# Side-chain swaps in a nanobody against a streptococcal DUF4176 protein

The target was a DUF4176 domain-containing protein from Streptococcus: MTNEEYLQEIEQYIIQLKQYKEESKTLAAGMIGENFTQDEMFFVSALNRRVQFIDGIIVLLRERNLTCAGVLVRTQLDNLMRVFAAFISKDRQKFVDDYLKGKAIRNMLDVDDNKMTDVYLKGRISEYYPEIDEIYNRSSGYVHLSSVAFHETFWSDGENSLQFAIGFPPREELNIILIESAEVFCYFTKAEFDLFQKVSDSKSDFDKRLN

The starting nanobody, numbered sequentially along its chain, was: QVQLVESGGGLVQAGGSLRLSCAASGRTSDINPMGWFRQAPGKEREIVGAINILIDVTYYADSVRGRVTISRDYAQNTVYLQMNSLKPEDTAVYYCAATTLFSLYGFVRTGEADYWGQGTQVTVSS

The two are predicted to dock like this:
């Protein structure tokens, strides 16, 4: 994929990301317009965090910064998992209070009295978003920091010579990995938004869905 | 498992418009992306456009970019191809296709799909 083709295709993802940003602002405004609770403050802060990550990845995708884009993809997954943990927690107000005091989520309990370890949460979220493991596992081969950093730096020109670049954007051969990184980021962003809408509609309905 | 049924093909004058529909039925929960391909007489099948239905991101081939739009009806599991400013070279059989790759650009690059419609003829006269 040439750099020109990349710039044309990446704009579709940037347009979608800007729409997600506006949807996040609208949802946050709706939460503030109701009785404002401590757990709603937690969710509004999570919405603001995702807006900041959206702004960040747009810059990185335009600059073709593959290494840093991969970091934001992983961090967006971590944001999704944290929000999901809050939604399935046994007592959401206690969850938020313990979280703000620095308690690790892996030591907190869900509605079934299970500790919310990373492995447990990954299993539970796949019940609602079955494609999430497939999307993450497929993309992690493209955005894994150690492999990406090596292939950005060194390559073969087919003439028995090693080529290298330091401090430059990736080769055009890596543009497809940037596109796929943007797609994965959009997916995690959409899944997180869906969770926020379900909480905005009803906490009771969300608890019933988990059972 | 999944059935794809195209409709909306026909004869149209150059400069005209057509809207193709693809209705998906069966076990549709796992299909993504969906898209449109075309095959003109004596030519290879080529992608027209595709949509990742989970994130609403679209791709369009350069030959049709700016003249076509892909949209969907969430309630009816239907994907549409709106074609405007039609040219005689747009004459082809148009196929709806779908896959379980969950990767828009993977679908676009390979041109391979798990499910295909039977096709609908579009004829653009000068």
């Amino acid at each position: 994929m040439t750099n020109e083709e990349y710039l044309q295709e990446i704009e579709q993802y940037i347009i979608q990301l800007k729409q997600y940003k506006e949807e996040s602002k609208t949802l946050a405004a709706g939460m503030i317009g109701e009785n404002f609770t401590q757990d709603e403050m937690f969710f509004v802060s999570a919405l603001n965090r995702r807006v900041q990550f959206i702004d960040g990845i747009i810059v990185l995708l335009r600059e073709r910064n593959l290494t840093c884009a991969g970091v934001l993809v992983r961090t967006q997954l971590d944001n999704l998992m944290r929000v999901f943990a809050a939604f399935i927690s046994k007592d959401r107000q206690k969850f938020v209070d313990d979280y703000l005091k620095g308690k690790a989520i892996r030591n907190m309990l869900d509605v079934d009295d299970n500790k919310m370890t990373d492995v447990y949460l990954k299993g539970r979220i796949s019940e609602y978003y079955p494609e999430i493991d497939e999307i993450y596992n497929r993309s992690s081969g493209y955005v894994h920091l150690s492999s990406v950093a090596f292939h950005e730096t060194f390559w073969s020109d087919g003439e028995n010579s090693l080529q290298f670049a330091i401090g430059f954007p990736p080769r055009e051969e890596l543009n497809i990995i940037l596109i796929e990184s943007a797609e994965v980021f959009c997916y995690f962003t959409k899944a997180e938004f869906d969770l926020f809408q379900k909480v905005s509609d009803s906490k009771s309905d969300f608890d019933k869905r988990l059972n | 498992q999944v059935q794809l049924v195209e409709s909306g093909g026909g004869l149209v004058q150059a400069g005209g418009s057509l809207r193709l529909s693809c209705a998906a039925s069966g076990r549709t929960s796992d299909i993504n992306p969906m898209g449109w391909f075309r095959q003109a007489p004596g030519k290879e099948r080529e992608i027209v456009g595709a949509i990742n239905i989970l994130i609403d991101v679209t791709y369009y081939a350069d030959s049709v970019r700016g003249r076509v739009t892909i949209s969907r009806d969430y309630a009816q599991n239907t994907v549409y191809l709106q074609m405007n400013s039609l040219k005689p070279e747009d004459t082809a059989v148009y196929y709806c296709a779908a896959t379980t790759l969950f990767s828009l650009y993977g679908f676009v690059r390979t041109g391979e799909a798990d499910y295909w419609g039977q096709g609908t003829q579009v004829t653009v006269s000068s």

All structures and binding effects described here were computed rather than measured.

## 1. I55F

The I55F variant was predicted to be a far weaker binder than the starting design. In the binder's CDR2 loop, Ile55 had rested against target Glu183, Cys186 and Tyr187, with its backbone hydrogen-bonded to target Tyr20. With phenylalanine there, the nanobody could not be placed reliably. Both residues are hydrophobic, which suggested that the site was selective for shape.

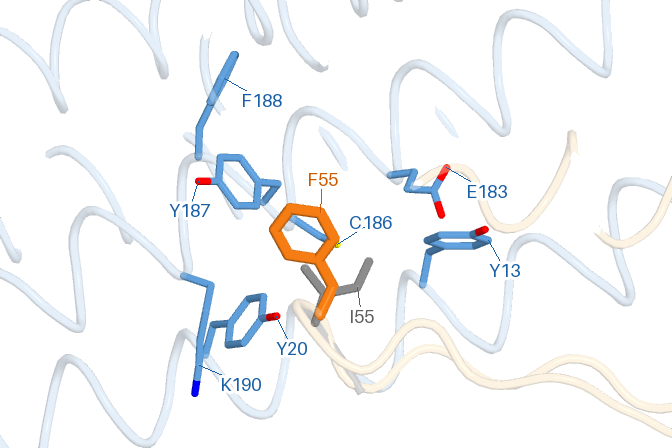
I55F laid onto the earlier pose, with the old side chain gray, the new one orange and target residues, including Tyr20, Glu183, Cys186 and Tyr187, blue. Here and below, any dashes link polar atoms that lie close in one sampled model; the text goes by what most predictions agree on, which may be fewer bonds.

## 2. V57L

The V57L variant's modelled binding fell far short of the running best, still the starting design. Val57, also in CDR2, had lain against Tyr13 and Gln16 on a target helix, whereas the variant found no dependable binding position. Leucine is longer and branches farther from the backbone, so it may have fitted poorly where compact valine sat.

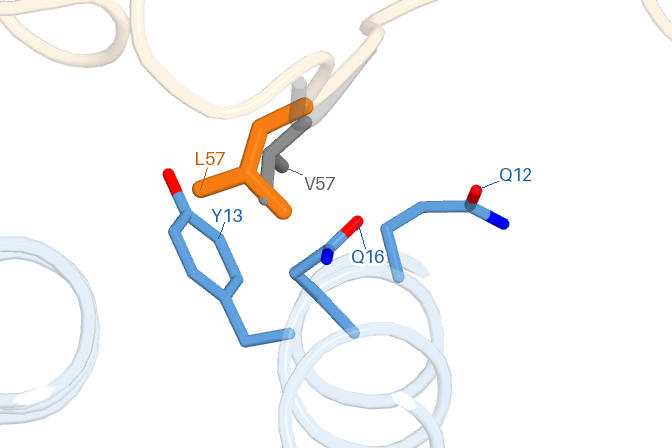
V57L laid onto the earlier pose, beside target Gln12, Tyr13 and Gln16.

## 3. V57D

Predicted affinity after V57D was greatly reduced. No convincing complex emerged to show what replaced the valine's contacts with target Tyr13 and Gln16. Aspartate is fairly small, but its charge is costly to shield from water. Taken with the leucine result, this pointed to a need for both compactness and nonpolar character.

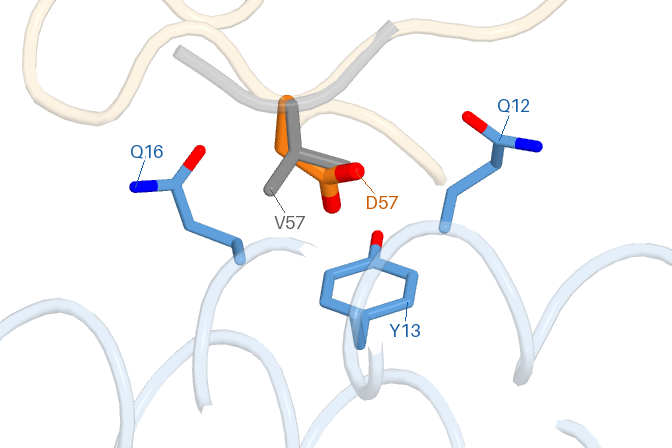
V57D superimposed on the earlier pose, with target Gln12, Tyr13 and Gln16.

## 4. N52V

Given N52V, binding was expected to be sharply diminished. Asn52 in CDR2 had formed a hydrogen bond to target Glu183, and the variant's placement was uncertain. An amide can donate a hydrogen bond to a carboxylate and a valine side chain cannot, making loss of that bond a plausible cause.

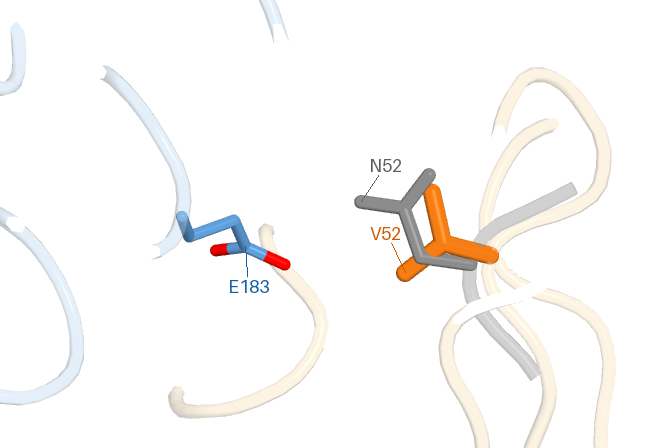
N52V laid onto the earlier pose, next to target Glu183.

## 5. D56E, L101F and L104R

The variant combining D56E, L101F and L104R was predicted to bind far more weakly than the running best. Asp56 in CDR2 had only grazed target Gln16, as Leu101 in CDR3 had grazed target Arg138, while the backbone of binder Leu104 had hydrogen-bonded to target Glu183. The variant had no reliable docking arrangement, and the loss could not be assigned to any one swap.

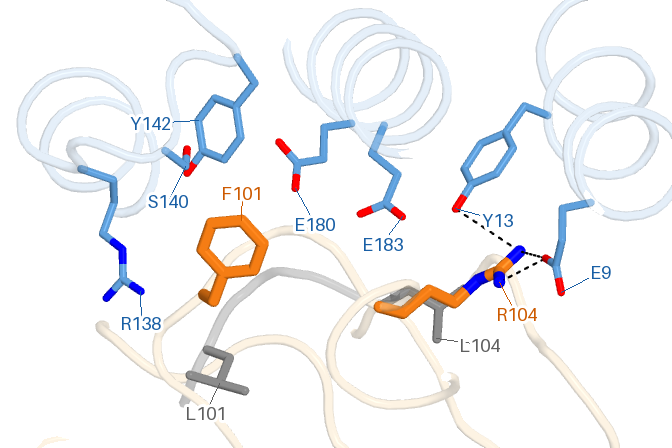
L104R and L101F, with target residues including Glu9, Arg138, Glu180 and Glu183.

## 6. I55M, T58V and R109T

With I55M, T58V and R109T, computed binding greatly underperformed the running best. Flexible methionine replaced the isoleucine beside target Cys186 and Tyr187. In CDR2, Thr58, which had brushed target Gln12, lost its hydroxyl, and in CDR3, Arg109, which had leaned on target Ile176, became short and neutral. No trustworthy complex resulted. Step 1 made position 55 a suspect, without clearing the other two.

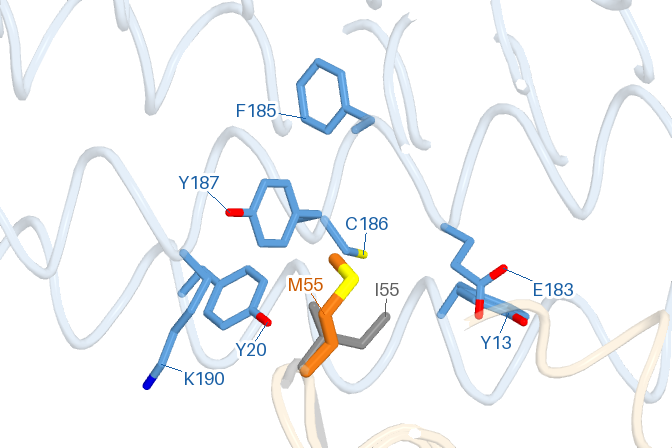
I55M laid onto the earlier pose, near target Tyr20, Glu183, Cys186 and Tyr187.

## 7. D56Q, S103Y and L104R

After D56Q, S103Y and L104R, predicted affinity was much reduced. Ser103 in CDR3 had made glancing contact with target Arg138, Glu180 and Glu183, binder Asp56 had been peripheral, and binder Leu104 had supplied a backbone bond to Glu183. The new contacts could not be established. L104R was shared with step 5, but it was never tested alone and its responsibility remained unproven.

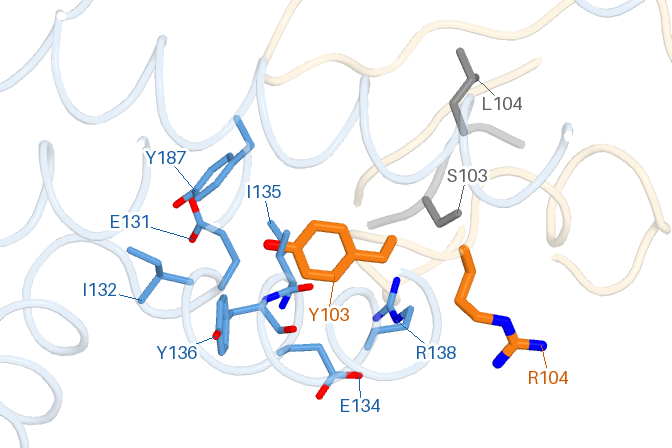
S103Y and L104R laid onto the earlier pose, with target residues including Glu131, Ile135, Arg138 and Tyr187.

## 8. N52H

Given N52H, much poorer binding was expected. The variant lacked a well-defined position on the target, leaving no evidence that histidine could take over the bond from binder Asn52 to target Glu183. Histidine can donate hydrogen bonds, but from a bulkier ring. Alongside N52V, this suggested that the size and geometry of the donor mattered as well as its polarity.

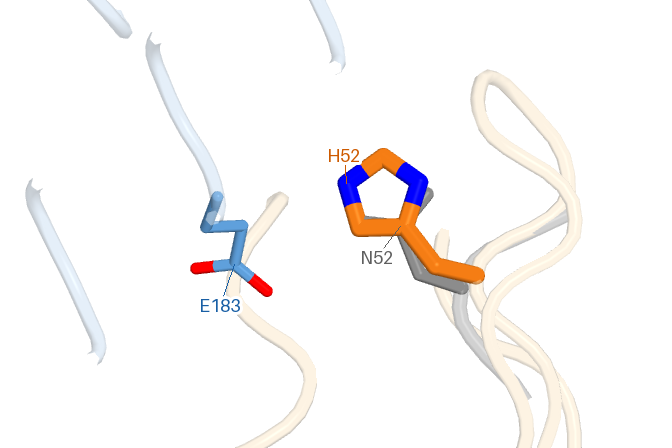
N52H beside target Glu183.

## 9. I55L, L104A and R109V

The I55L, L104A and R109V variant was modelled as a far weaker binder than the running best. The swaps moved a branch in the side chain facing target Cys186 and Tyr187, trimmed the residue whose backbone bonded to target Glu183, and shortened the one touching target Ile176. The complex was too uncertain to interpret, and the effects could not be separated. The starting design remained the running best.

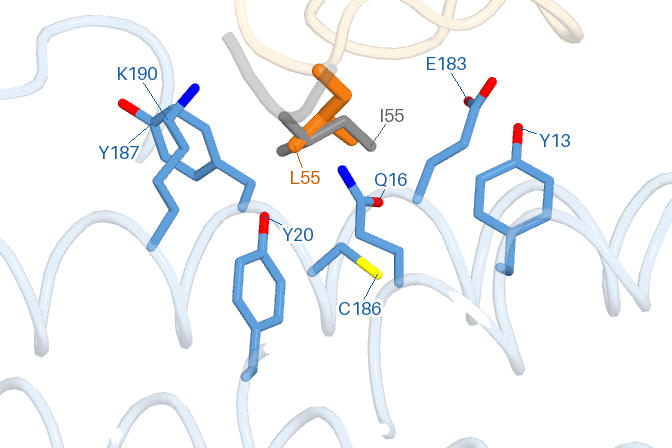
I55L among target residues including Tyr20, Glu183, Cys186 and Tyr187.

## 10. G106E

The G106E variant's predicted binding outperformed the running best, and the swap was carried forward. Neither glycine nor glutamate at this CDR3 position touched the target consistently. Elsewhere, binder Thr58 gained a hydrogen bond to target Gln12, and binder Tyr105 gained packing and a hydrogen bond with target Glu180. Tyr105 also left target Met1, and framework Arg65 lost its salt bridge to target Glu9.

Direct contacts at position 106 did not explain the gain. Replacing glycine restricts backbone freedom, so the swap may have acted through the conformation of the loop.

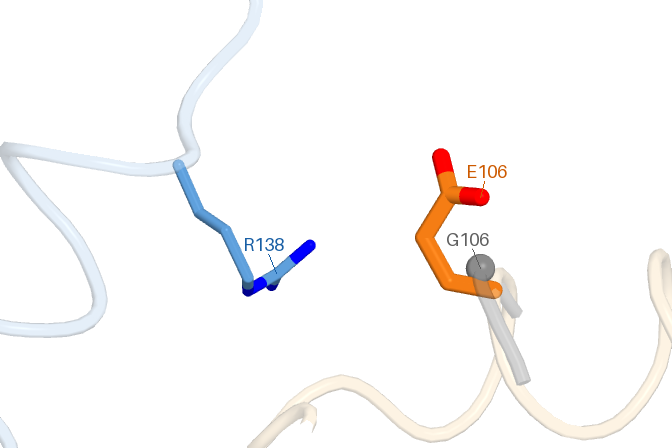
G106E shown with target Arg138.

## 11. Y105R

Predicted affinity after Y105R was improved, and the swap joined G106E in the running best. Tyr105 in CDR3 had lain against target Ile176, Ile179, Glu180 and Glu183, hydrogen-bonding to Glu180. Arginine kept the contact with Ile179 and reached target Met1 and Glu9, forming a salt bridge with the latter. Its long aliphatic stem and positive tip probably suited a surface where hydrophobic and acidic residues lay close together.

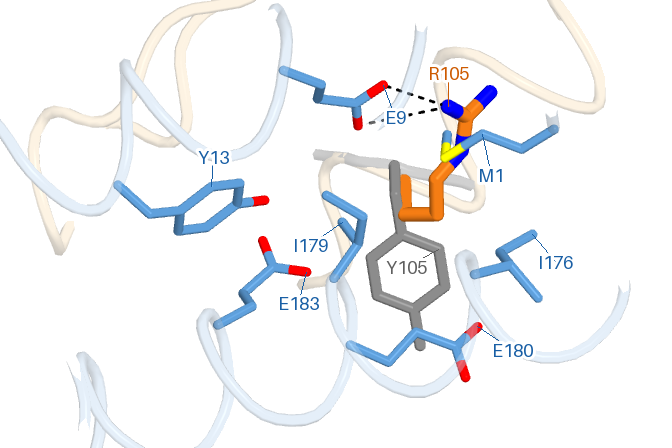
Y105R with target residues including Met1, Glu9, Ile179 and Glu180.

## 12. I55T

Given I55T, binding was expected to be greatly diminished. Threonine retained neither the packing against target Glu183, Cys186 and Tyr187 nor the backbone bond to target Tyr20, and it found no lasting partner. The nanobody shifted, and its Arg105 no longer packed against target Glu9. Threonine branches like isoleucine but is smaller and polar, so branching alone appeared insufficient.

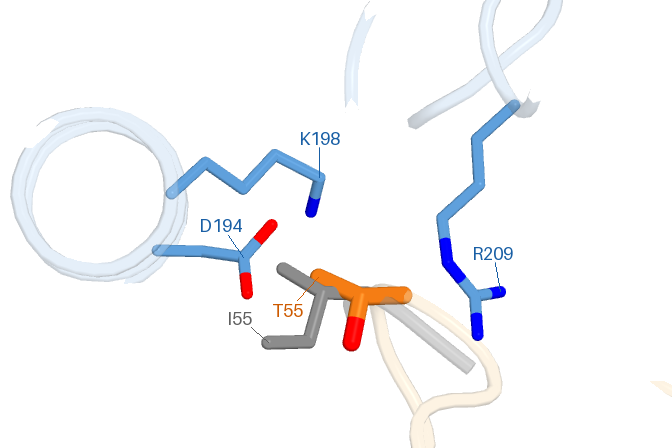
I55T with the old binder laid onto the new pose, showing target Asp194, Lys198 and Arg209.

## 13. I55V

The I55V variant was predicted to be a much weaker binder than the running best. Where isoleucine had nestled against target Glu183, Cys186 and Tyr187, valine gave no credible bound arrangement. Valine preserves both the branching and the hydrophobicity and is only one carbon smaller, implying that the site needed to be filled quite exactly.

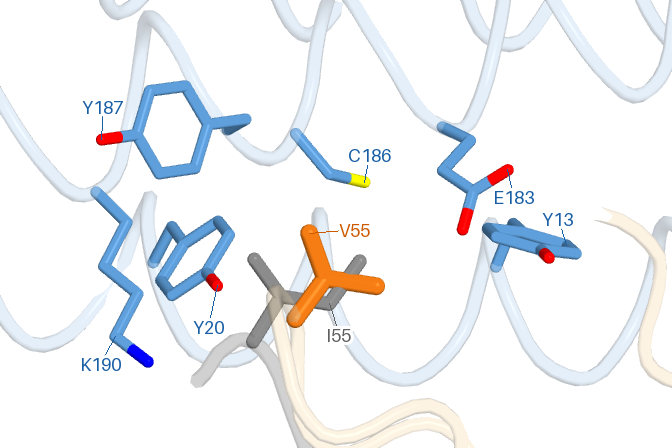
I55V near target Tyr20, Glu183, Cys186 and Tyr187.

## 14. I55Y

The I55Y variant's computed binding fell far below the running best. The nanobody could not be positioned with confidence, so nothing showed tyrosine reproducing the isoleucine's packing or its backbone bond to target Tyr20. As with phenylalanine, a broad, flat ring was probably a poor match for the space.

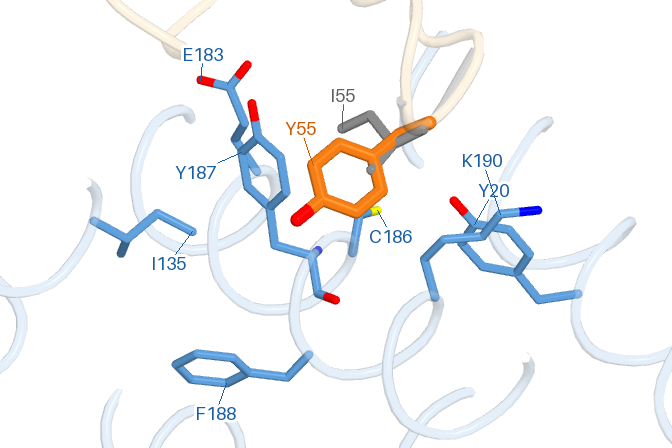
I55Y laid onto the earlier pose, near target Tyr20, Glu183, Cys186 and Tyr187.

## 15. N52L, I55K and R105Q

After N52L, I55K and R105Q, modelled affinity was sharply reduced. In the running best, Asn52 hydrogen-bonded to target Glu183 and Tyr187, Ile55 occupied its usual site, and Arg105 paired with target Glu9. The swaps removed a donor, put a charge in place of a hydrophobic group and neutralized a salt-bridge partner. No dependable complex was obtained, and any of the three could have contributed.

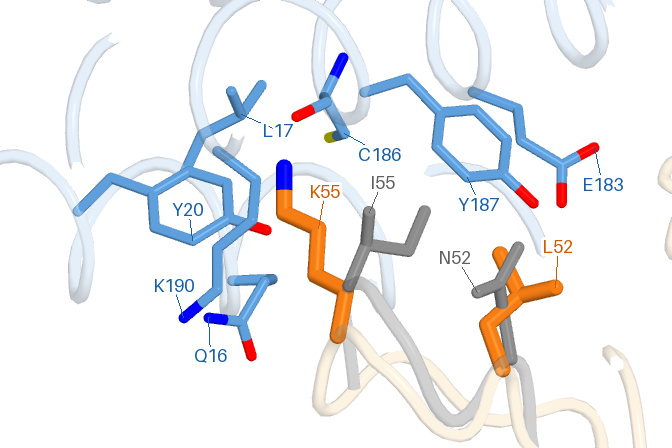
I55K and N52L laid onto the earlier pose, with target residues including Tyr20, Glu183 and Tyr187.

## 16. Y59W, L101R and S103F

Given Y59W, L101R and S103F, binding was expected to improve, and all three entered the running best. In CDR2, Trp59 lay against target Glu9 as tyrosine had. In CDR3, Leu101 had by then acquired a backbone hydrogen bond to target Arg138, whereas Arg101 merely skimmed target Glu134. Binder Ser103 had scarcely reached target Arg138, Glu183 and Tyr187, but Phe103 settled against target Ile135, Arg138, Glu180 and Val184.

The neighbouring binder residue Phe102 gained packing with target Ile135 and Glu183, and its backbone hydrogen bond moved from target Tyr187 to Glu134. Binder Asn32 and Asn52 also lost their bonds to Tyr187. Burial of nonpolar surface by Phe103 was an attractive explanation for the gain, but no variant isolated it.

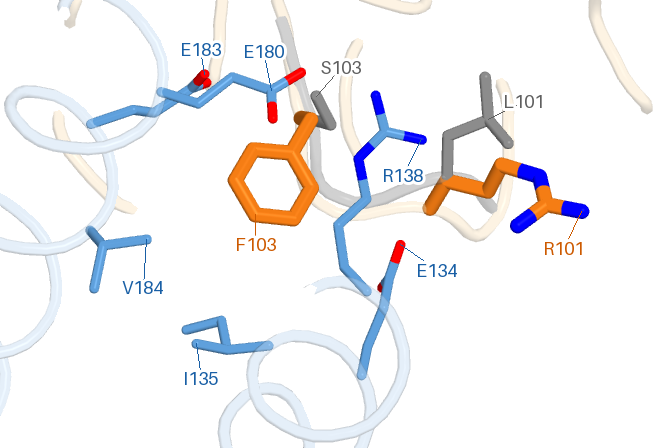
S103F and L101R with target Glu134, Ile135, Arg138, Glu180, Glu183 and Val184.

## 17. W59R

The W59R variant was predicted to be a far weaker binder than the running best. Arginine formed a salt bridge with target Glu9, against which tryptophan had packed. However, binder Val57 lost contact with target Gln12, framework Arg65 left target Gln8, and binder Phe102 lost its backbone bond to target Glu134. An aromatic ring here, whether tyrosine or tryptophan, may have supported the surrounding interface in a way that the charge pair could not.

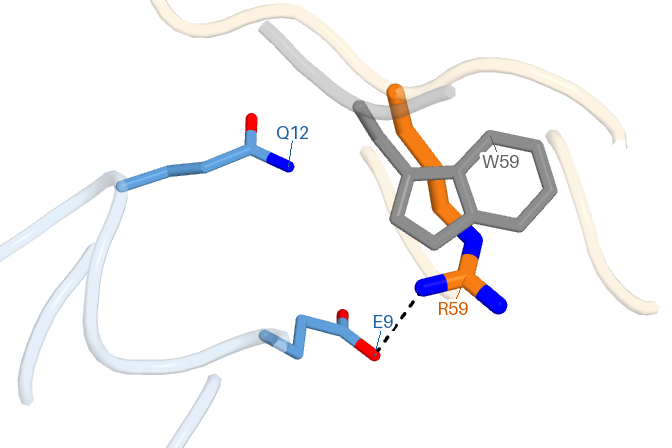
W59R beside target Glu9 and Gln12.

## 18. R101N, F103L and R105K

With R101N, F103L and R105K, predicted binding greatly underperformed the running best. Binder Asn101 made no persistent contact, where arginine had lightly touched target Glu134. Leu103 met target Arg138 and Glu183 but lacked the phenylalanine's contacts with Ile135, Glu180 and Val184. Lys105 gave up target Met1 and Glu9, lying instead along Ile176, Ile179 and Glu180, with a salt bridge to Glu180 and a backbone bond to Glu183.

Binder Asn32, Asn52 and Phe102 recovered their hydrogen bonds to target Tyr187, while Phe102 lost the contacts gained in step 16. The added polar bonds apparently did not offset what was lost, although the share of each swap was unknown.

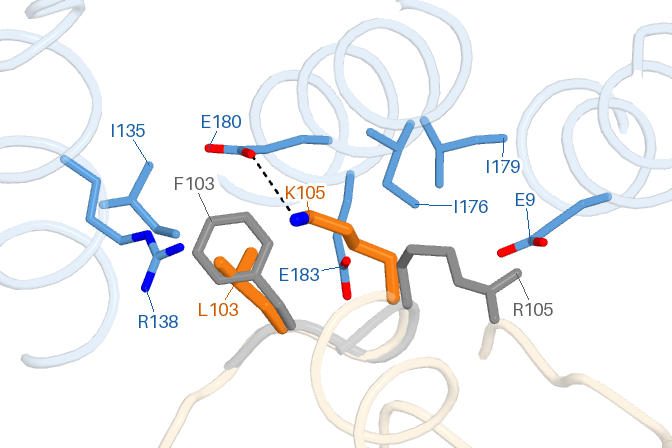
R105K and F103L with target residues including Glu9, Ile135, Arg138 and Glu180.

## The final design and the target's preferences

The best design overall came from step 16, carried Y59W, L101R, S103F, Y105R and G106E, and had this sequence: QVQLVESGGGLVQAGGSLRLSCAASGRTSDINPMGWFRQAPGKEREIVGAINILIDVTWYADSVRGRVTISRDYAQNTVYLQMNSLKPEDTAVYYCAATTRFFLREFVRTGEADYWGQGTQVTVSS

It was predicted to bind far better than the starting nanobody, with a confidently modelled interface. Its Glu106, initially without a steady partner, now formed a salt bridge with target Arg138, although it also lay near the like charge of target Glu180.

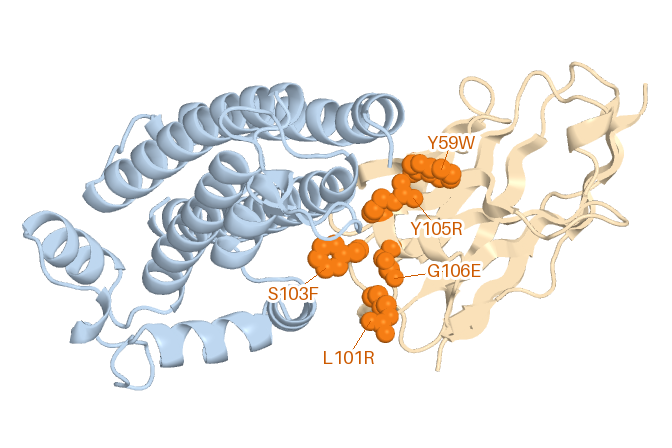
The whole final complex, with the target pale blue, the binder pale orange and the side chains that differ from the start as orange spheres.

In CDR2, the predictions favored preserving a close fit. This meant isoleucine at position 55 against target Glu183, Cys186 and Tyr187, asparagine at 52 as a donor to Glu183, compact nonpolar valine at 57 against target Gln12, Tyr13 and Gln16, and an aromatic ring at 59 beside target Glu9.

In CDR3, they favored arginine over tyrosine at 105, reaching target Glu9, and glutamate over glycine at 106. The preferred loop also placed Phe102 and Phe103 around target Ile135 and kept the backbone bond from Leu104 to target Glu183, although these residues were not tested individually.

The predictions argued against smaller, polar or aromatic replacements for binder Ile55, a longer or acidic residue at 57, valine or histidine at 52, and exchanging the ring at 59 for arginine, even when that added a salt bridge.